# Mutating a minibinder against a Bacillales GRAM domain-containing protein

The target, a GRAM domain-containing protein from Bacillales: MTWLAAQPYYKVQREVSGLEQKTVVHDRTMYLYPDKIATERRQFPIGDVFDMSYRKMGGEGGMLYFHTKQGVYSYMVKDDPRNFIGAFKELVAGK

The starting minibinder, 67 residues long: NDEEISFNIGQEVYLELEAEGRFRGLSFPEAYRIWSRRTRRRLRRRGISPKPFEAFAPYLLQALLND

This is the structural model for those sequences.
Amino acid sequence: MTWLAAQPYYKVQREVSGLEQKTVVHDRTMYLYPDKIATERRQFPIGDVFDMSYRKMGGEGGMLYFHTKQGVYSYMVKDDPRNFIGAFKELVAGK
Amino acid sequence: NDEEISFNIGQEVYLELEAEGRFRGLSFPEAYRIWSRRTRRRLRRRGISPKPFEAFAPYLLQALLND
């Protein structure tokens, strides 16, 4: 196993199926490696990510923020990503 | 609560504008302007302060448009 932690995140999309239009949630996963964080379309070298934080939006989900050299990157998550954030902080504290 | 409602309304407005083709060729500031204006208008019509929405709005649109 090469990754240290995995975090589900999602995208919303409206799709037409036959005569119906509906909101579809596309589930994705990001991974924490010793040297990087990988999402569907981006990789973040660990040295570029200063912190992670979570903003709860009430109810069940919220937004996970990466605070990086290039600015803030945000991801929609269905549950508190405390384990992923904890793993990240433990990794950078050990370096 | 108003923050959760605003989060959901922001997603709905995004999907409407995307379906209308309204983001085509726009920079992020341009997309943010049209999306946030429509979202705030909808919130006000429903009696919801736009202040909680403004606290996370650019990050929500970033998440919706990218990755």
């Amino acid at each position: 196993m090469t990754w240290l932690a995995a975090q589900p995140y999602y995208k919303v999309q409206r799709e037409v199926s036959g005569l119906e239009q509906k909101t579809v949630v596309h589930d994705r996963t990001m991974y924490l490696y010793p040297d990087k964080i990988a999402t569907e379309r981006r990789q973040f070298p660990i040295g570029d990510v200063f912190d992670m934080s979570y903003r709860k939006m009430g109810g069940e989900g919220g937004m996970l923020y990466f605070h990086t050299k290039q600015g803030v990157y945000s991801y929609m998550v269905k549950d508190d990503p405390r384990n992923f954030i904890g793993a990240f902080k433990e990794l950078v504290a050990g370096k | 609560n108003d923050e959760e409602i605003s989060f959901n309304i922001g997603q709905e407005v995004y999907l409407e504008l995307e379906a209308e083709g309204r983001f085509r060729g726009l920079s992020f500031p341009e997309a943010y302007r049209i999306w946030s204006r429509r979202t705030r208008r909808r919130l006000r019509r429903r009696g919801i302060s736009p202040k909680p929405f403004e606290a996370f709005a650019p990050y929500l649109l970033q998440a919706l448009l990218n990755d």

The site lay mostly on the target's strands and was covered by binder helices 1 and 3. Binder F7, F56, L60 and L64 met a patch of target methionines, M57, M63 and M76. Helix 3 also ran past target V72 to S74, and the binder's terminal D67 reached target Y9, R28 and T39.

Nothing here was measured; every structure and effect is a prediction. Each mutant was made from, and compared with, the incumbent, the best design up to that point.

## E12W and L15Q

The predicted change in binding for E12W with L15Q was a large decrease. On helix 1, L15 had rested against target V12, Q13, R14 and T23. Glutamine kept V12 and hydrogen-bonded to T23, but left the others. E12 had only grazed target R14, and tryptophan found no lasting partner. Lost nonpolar coverage may have mattered, as may removing an acid near an arginine.

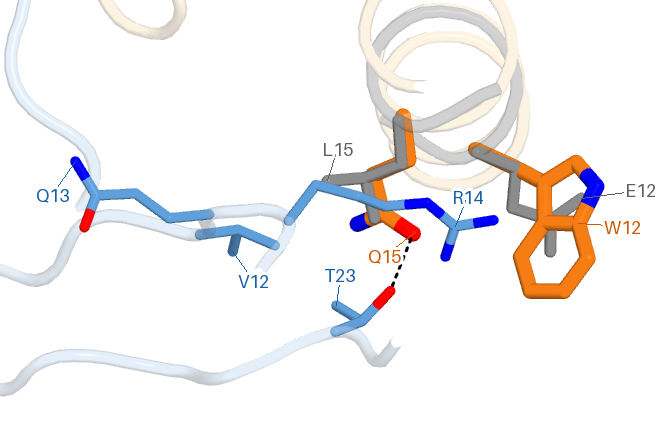
L15Q and E12W beside target V12, Q13, R14 and T23, with old side chains gray, new ones orange and target residues blue. Dashes in these pictures mark polar contacts in a single prediction; some don't hold up in repeat predictions, and the text doesn't count them.

## Q11F and Q62G

Comparing Q11F and Q62G with the incumbent, predicted binding strongly favored the incumbent. Q11 had skirted target Y10, V12 and M76, while Q62 on helix 3 had hydrogen-bonded to target V72 and S74. The mutant could not be placed reliably. Glycine cannot make those side-chain bonds and tends to loosen helices, though the bulky phenylalanine could also have contributed.

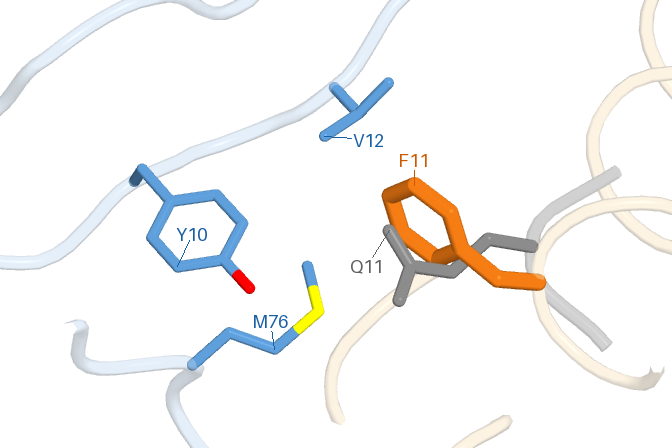
Q11F with target Y10, V12 and M76.

## N1R and F56V

N1R and F56V on the binder sent predicted binding far below the incumbent's. Position 1 lost its faint contact with target M57 and G58. Valine still met target M57, as F56 had, and also touched target R55, but binder E3 lost its salt bridge to that arginine. The smaller, branched side chain may have rearranged this corner of the interface.

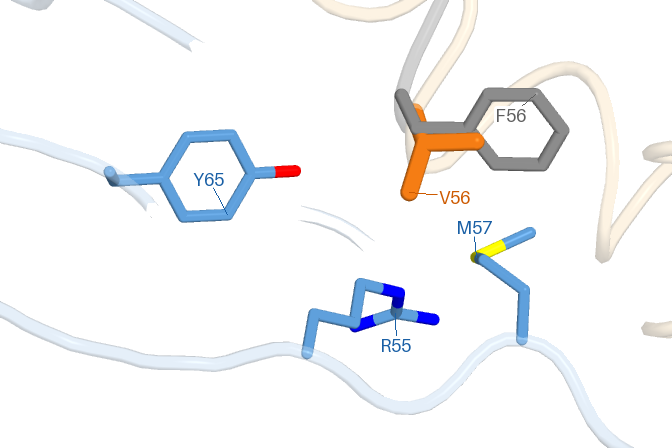
F56V with target R55, M57 and Y65.

## N1Y and A55G

Predicted affinity went down for the mutant carrying N1Y and A55G. Tyrosine made no persistent contact at the binder's N terminus. Glycine gained a backbone hydrogen bond to target R55, which alanine had only brushed. These contacts do not explain the decline; a glycine destabilizing helix 3 is one possibility.

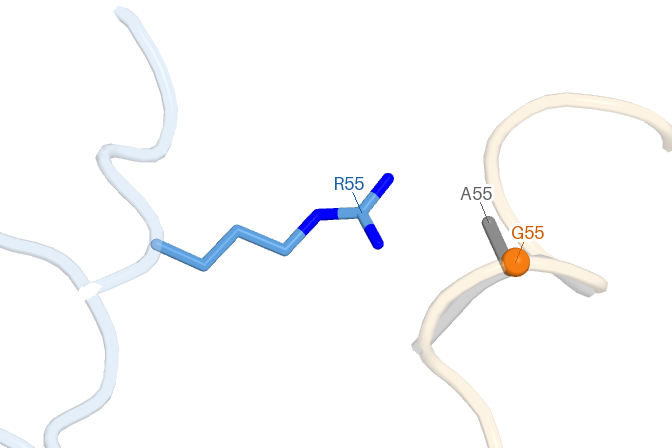
Binder A55G beside target R55.

## F7I and D67L

Against the target, F7I with D67L was a large predicted regression from the incumbent. F7 had spanned target M57, M63 and M76, and D67 had formed a salt bridge with target R28 and hydrogen bonds with Y9, T39 and the R41 backbone. No dependable bound structure emerged. Isoleucine lacks the ring's reach and leucine lacks the carboxylate, so either mutation could have been responsible.

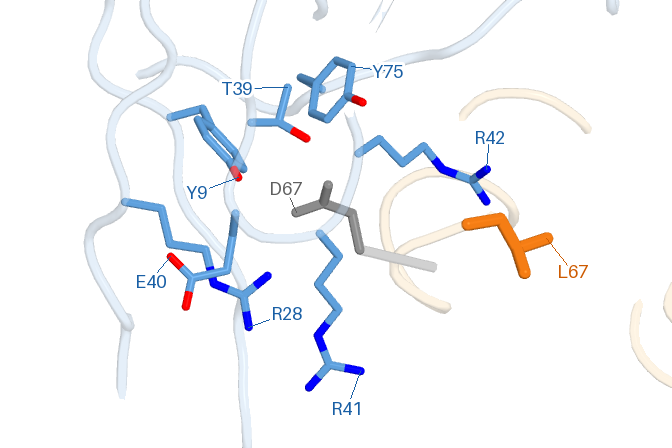
D67L, laid onto the earlier design's pose, among target Y9, R28, T39, R41 and Y75.

## E3W and L60E

The computed effect of E3W with L60E was a steep decrease in binding. E3 had paired with target R55 and lain against M57, while L60 had contacted target M63. The mutant's placement was too uncertain to read new contacts. The pair removed an acid from a favorable partner and put another beside a methionine, both plausibly costly.

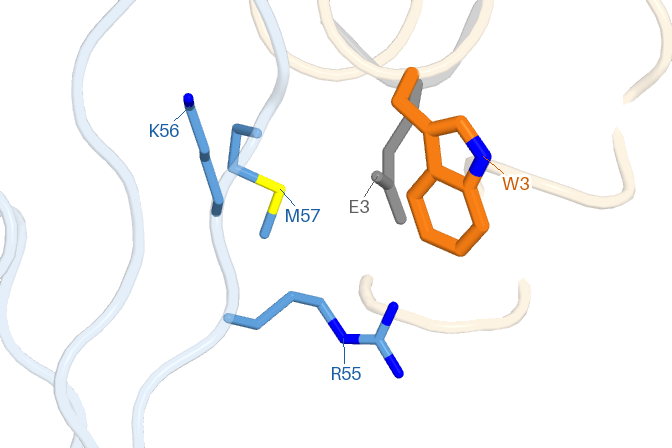
E3W with target R55, K56 and M57.

## L15S and A19N

Between the incumbent and the mutant with L15S and A19N, the predicted binding advantage went to the incumbent. Serine only just reached target V12 and T23, giving up the leucine's broad contact. Asparagine settled against target R14 and Q21, where alanine had merely grazed Q21, and binder L64 picked up target V12. Those gains apparently could not make up for the missing leucine.

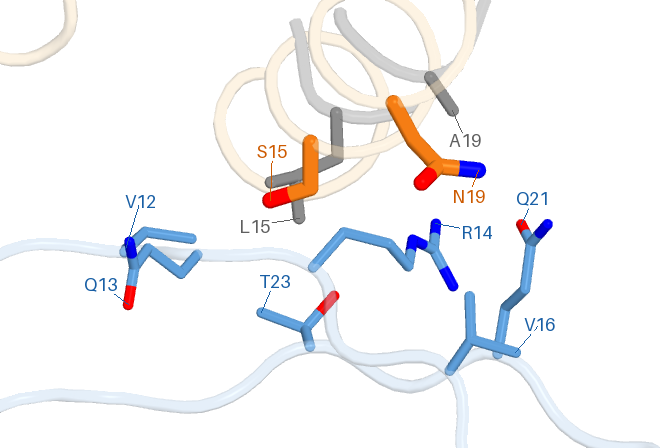
L15S and A19N with target V12, Q13, R14, V16, Q21 and T23.

## L15G and L64R

With L15G and L64R on the binder, modelled binding was down. Glycine retained only a glancing contact with target R14. Arginine preserved L64's backbone hydrogen bond to target K11 and its contact with M76, while adding packing against V12 and a bond to that residue's backbone. Binder E18 and A63 also reached target R14 and M76, respectively. Again, losing L15 probably outweighed the additions.

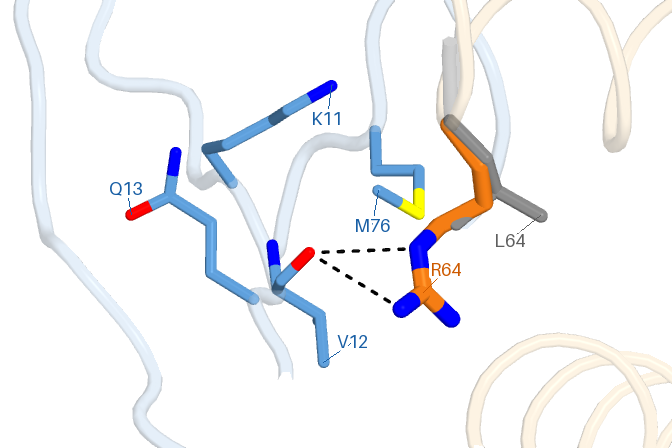
L64R with target K11, V12, Q13 and M76.

## A19V and Q62H

Predicted affinity went up with A19V and Q62H, and this mutant became the incumbent. Valine lay against target R14, beyond alanine's light touch on Q21. Histidine gave up glutamine's bonds to the target V72 backbone and S74 side chain, kept the bond to the S74 backbone, and leaned on Y73. Binder Y59 gained target M63, and binder N66 gained target S74 and Y75. Better packing could explain the gain, but neither mutation was tested alone.

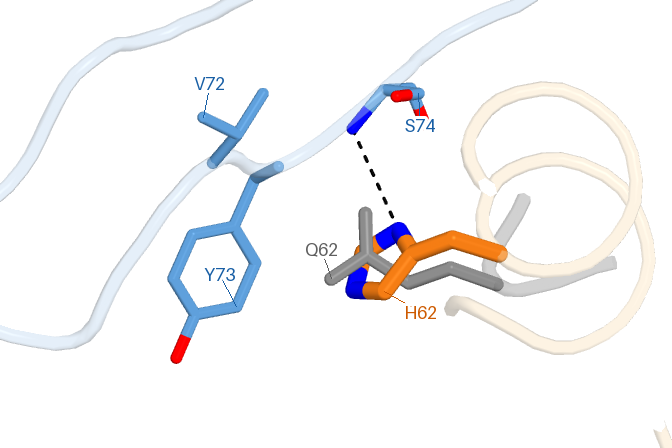
Q62H with target V72, Y73 and S74.

## Q11I and A55T

Against the target, Q11I with A55T was a predicted improvement on the incumbent, and both were carried forward. Isoleucine, like glutamine, hardly reached target V12 and M76. Threonine turned a marginal contact with target R55 into backbone and side-chain hydrogen bonds. The hydroxyl offers the more visible explanation, although a nonpolar residue at position 11 may also have helped.

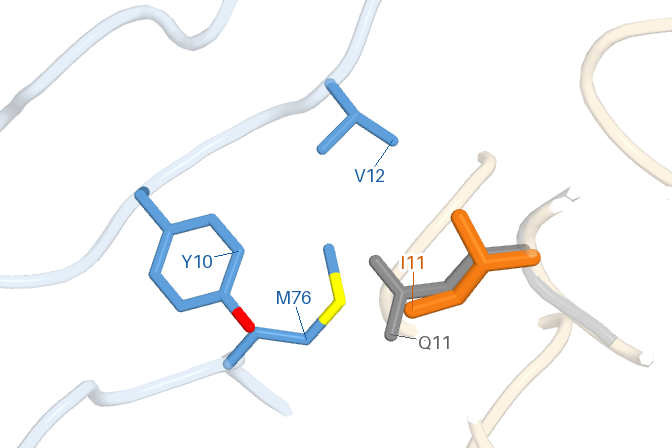
Q11I with target Y10, V12 and M76.

## E4A and T55S

The predicted change in binding for E4A with T55S was essentially nil, so the incumbent stayed. Alanine remained against target G58 and added a backbone-to-backbone hydrogen bond with M57. Serine reproduced threonine's bonds to target R55. This suggests that neither the acid at position 4 nor threonine's methyl group contributed much.

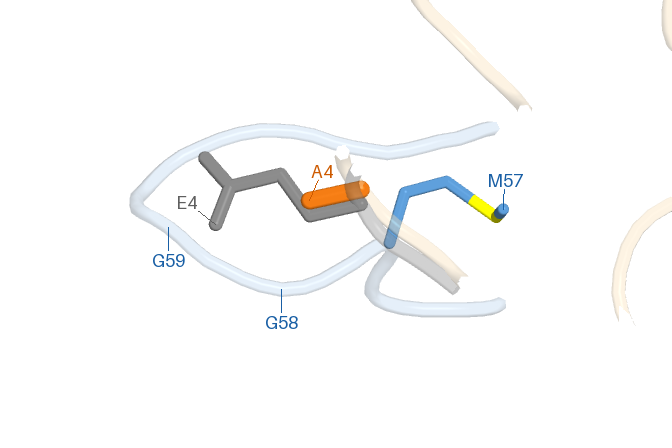
E4A with target M57, G58 and G59.

## P29D and Y59F

P29D with Y59F roughly tied with the incumbent in predicted binding and was not kept. Position 29, on helix 2, had no stable target contact in either form. Phenylalanine matched tyrosine's packing against target Y65 and V72 and its backbone bond to S74, so the ring seemed to serve without its hydroxyl.

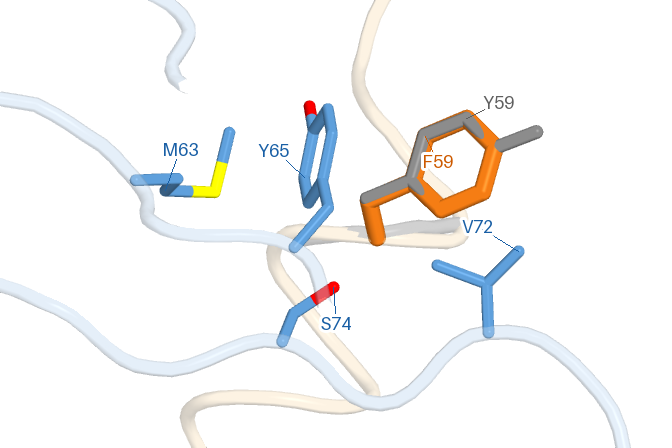
Y59F with target M63, Y65, V72 and S74.

## H62W and D67I

H62W and D67I on the binder brought predicted binding sharply down. Tryptophan stayed against target Y73 but lost the bond to the S74 backbone. Isoleucine exchanged the aspartate's whole network for a backbone bond to target R42, and binder A63 and N66 lost their bonds to target K11. The tail appeared to have shifted without its acid, though the larger ring may have shared the blame.

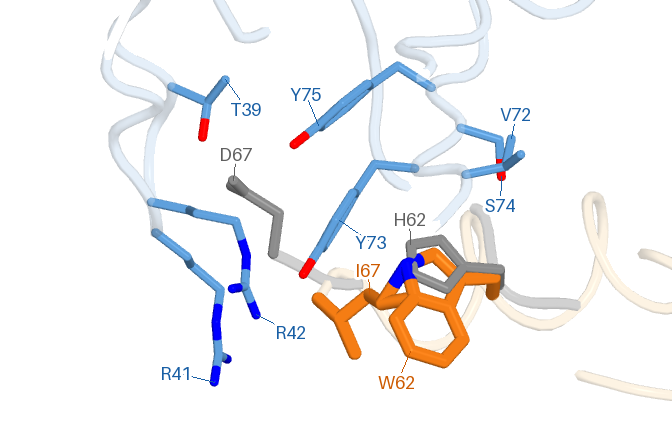
D67I and H62W with target T39, R41, R42, Y73, S74 and Y75.

## T55S and H62N

Predicted affinity stayed about the same with T55S and H62N, leaving the incumbent in place. Serine again held target R55. Asparagine kept the bond to the target S74 backbone and rested on S74 instead of Y73, while binder D67 lost its backbone bond to target R41. An aromatic ring at position 62 therefore looked dispensable.

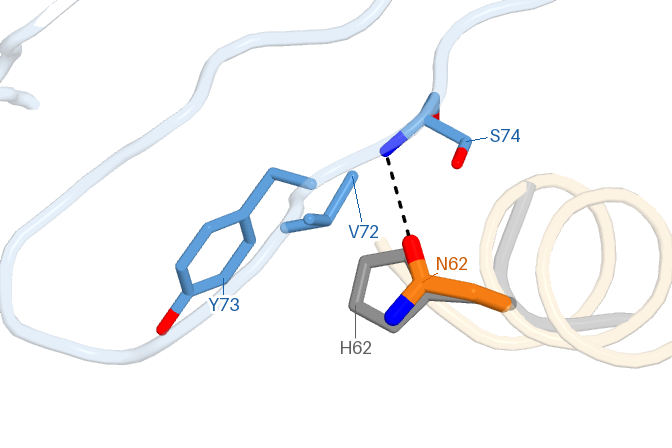
H62N with target V72, Y73 and S74.

## E4A and A63I

E4A with A63I was a severe predicted regression from the incumbent. E4 had touched target G58, and A63 had sat against target S74 and Y75 with its backbone bonded to K11. The mutant had no trustworthy bound arrangement. Since E4A had been tolerated alongside T55S, A63I was the likelier cause, presumably because isoleucine did not fit where helix 3 approached the strand.

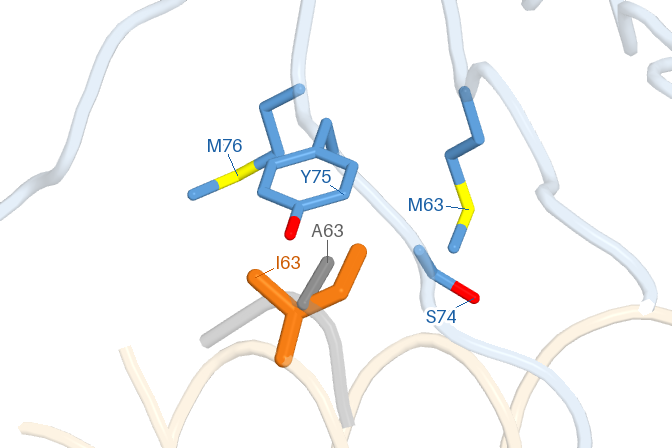
A63I with target M63, S74, Y75 and M76.

## L60V and D67E

For L60V with D67E, the computed change in binding was a large decrease. Valine still met target M63. Glutamate kept the salt bridge to target R28 and the bonds to Y9 and T39, and bonded to Y75 instead of R41. Binder F56 lost target M63, however, and binder A63 lost target K11 and Y75. A longer acid, a shorter hydrophobe or both may have unseated helix 3.

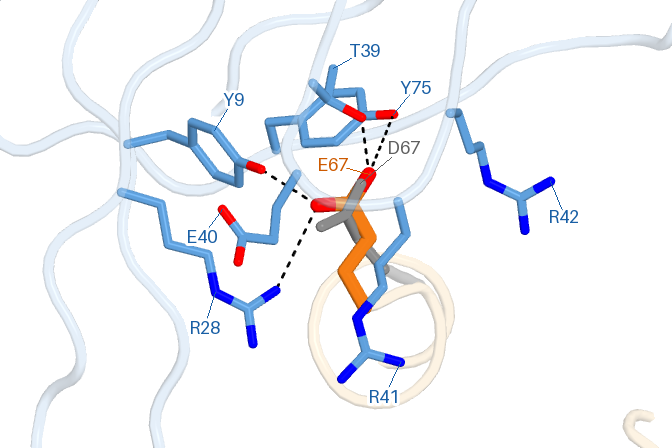
D67E among target Y9, R28, T39, R41 and Y75.

## V19R and H62Q

Set against V19R with H62Q, the incumbent had a wide advantage in predicted binding. Valine had contacted target R14 and V16; arginine met R14 and Q21, bringing like charges together. Glutamine recovered its original bonds but left target Y73. Binder I11 gained packing against target V12, while binder F56, A63 and N66 lost contacts with target M63, Y75 and R42, respectively. Repulsion is a reasonable suspect, though the reversion at position 62 could also have counted.

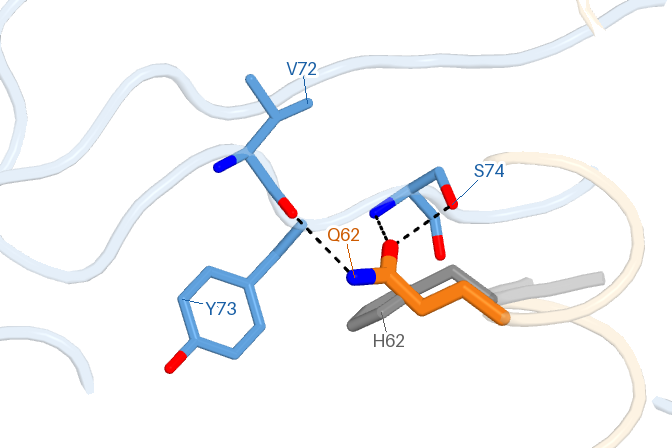
H62Q with target V72, Y73 and S74.

## The final design: Q11I, A19V, A55T and Q62H

The best design overall was the last incumbent: NDEEISFNIGIEVYLELEVEGRFRGLSFPEAYRIWSRRTRRRLRRRGISPKPFETFAPYLLHALLND

It was predicted to bind far better than the starting design, and its interface was modelled with confidence.

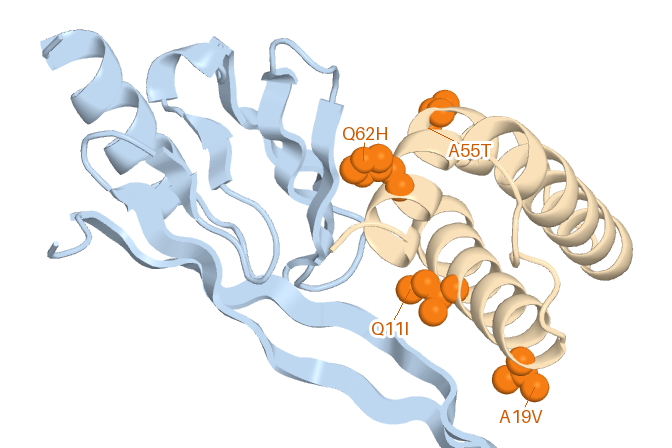
The final complex, with the target pale blue, the binder pale orange and the side chains changed by Q11I, A19V, A55T and Q62H as orange spheres.

## What this target wants from a binder

Because mutations came in pairs, preferences at single positions remain inferences. The predictions favored nonpolar coverage of the target's methionines by binder F7, F56, L60 and L64, with an aromatic ring at 59. Along helix 1, they favored leucine at 15 and a compact hydrophobe such as valine at 19, beside target R14.

Around that core, they favored an acid at binder position 3 and a small hydroxyl side chain at 55, both facing target R55. Histidine or asparagine suited position 62, bonding to the target S74 backbone. Alanine suited the close approach at 63, and aspartate suited 67, among target Y9, R28, T39 and R41.

The predictions disfavored mutants that shrank the core hydrophobes, introduced helical glycines, added bulk at 63, or placed an acid at 60 or a positive charge at 19. Every mutant that replaced binder L15 or D67 was predicted to bind less well, even when the aspartate became glutamate.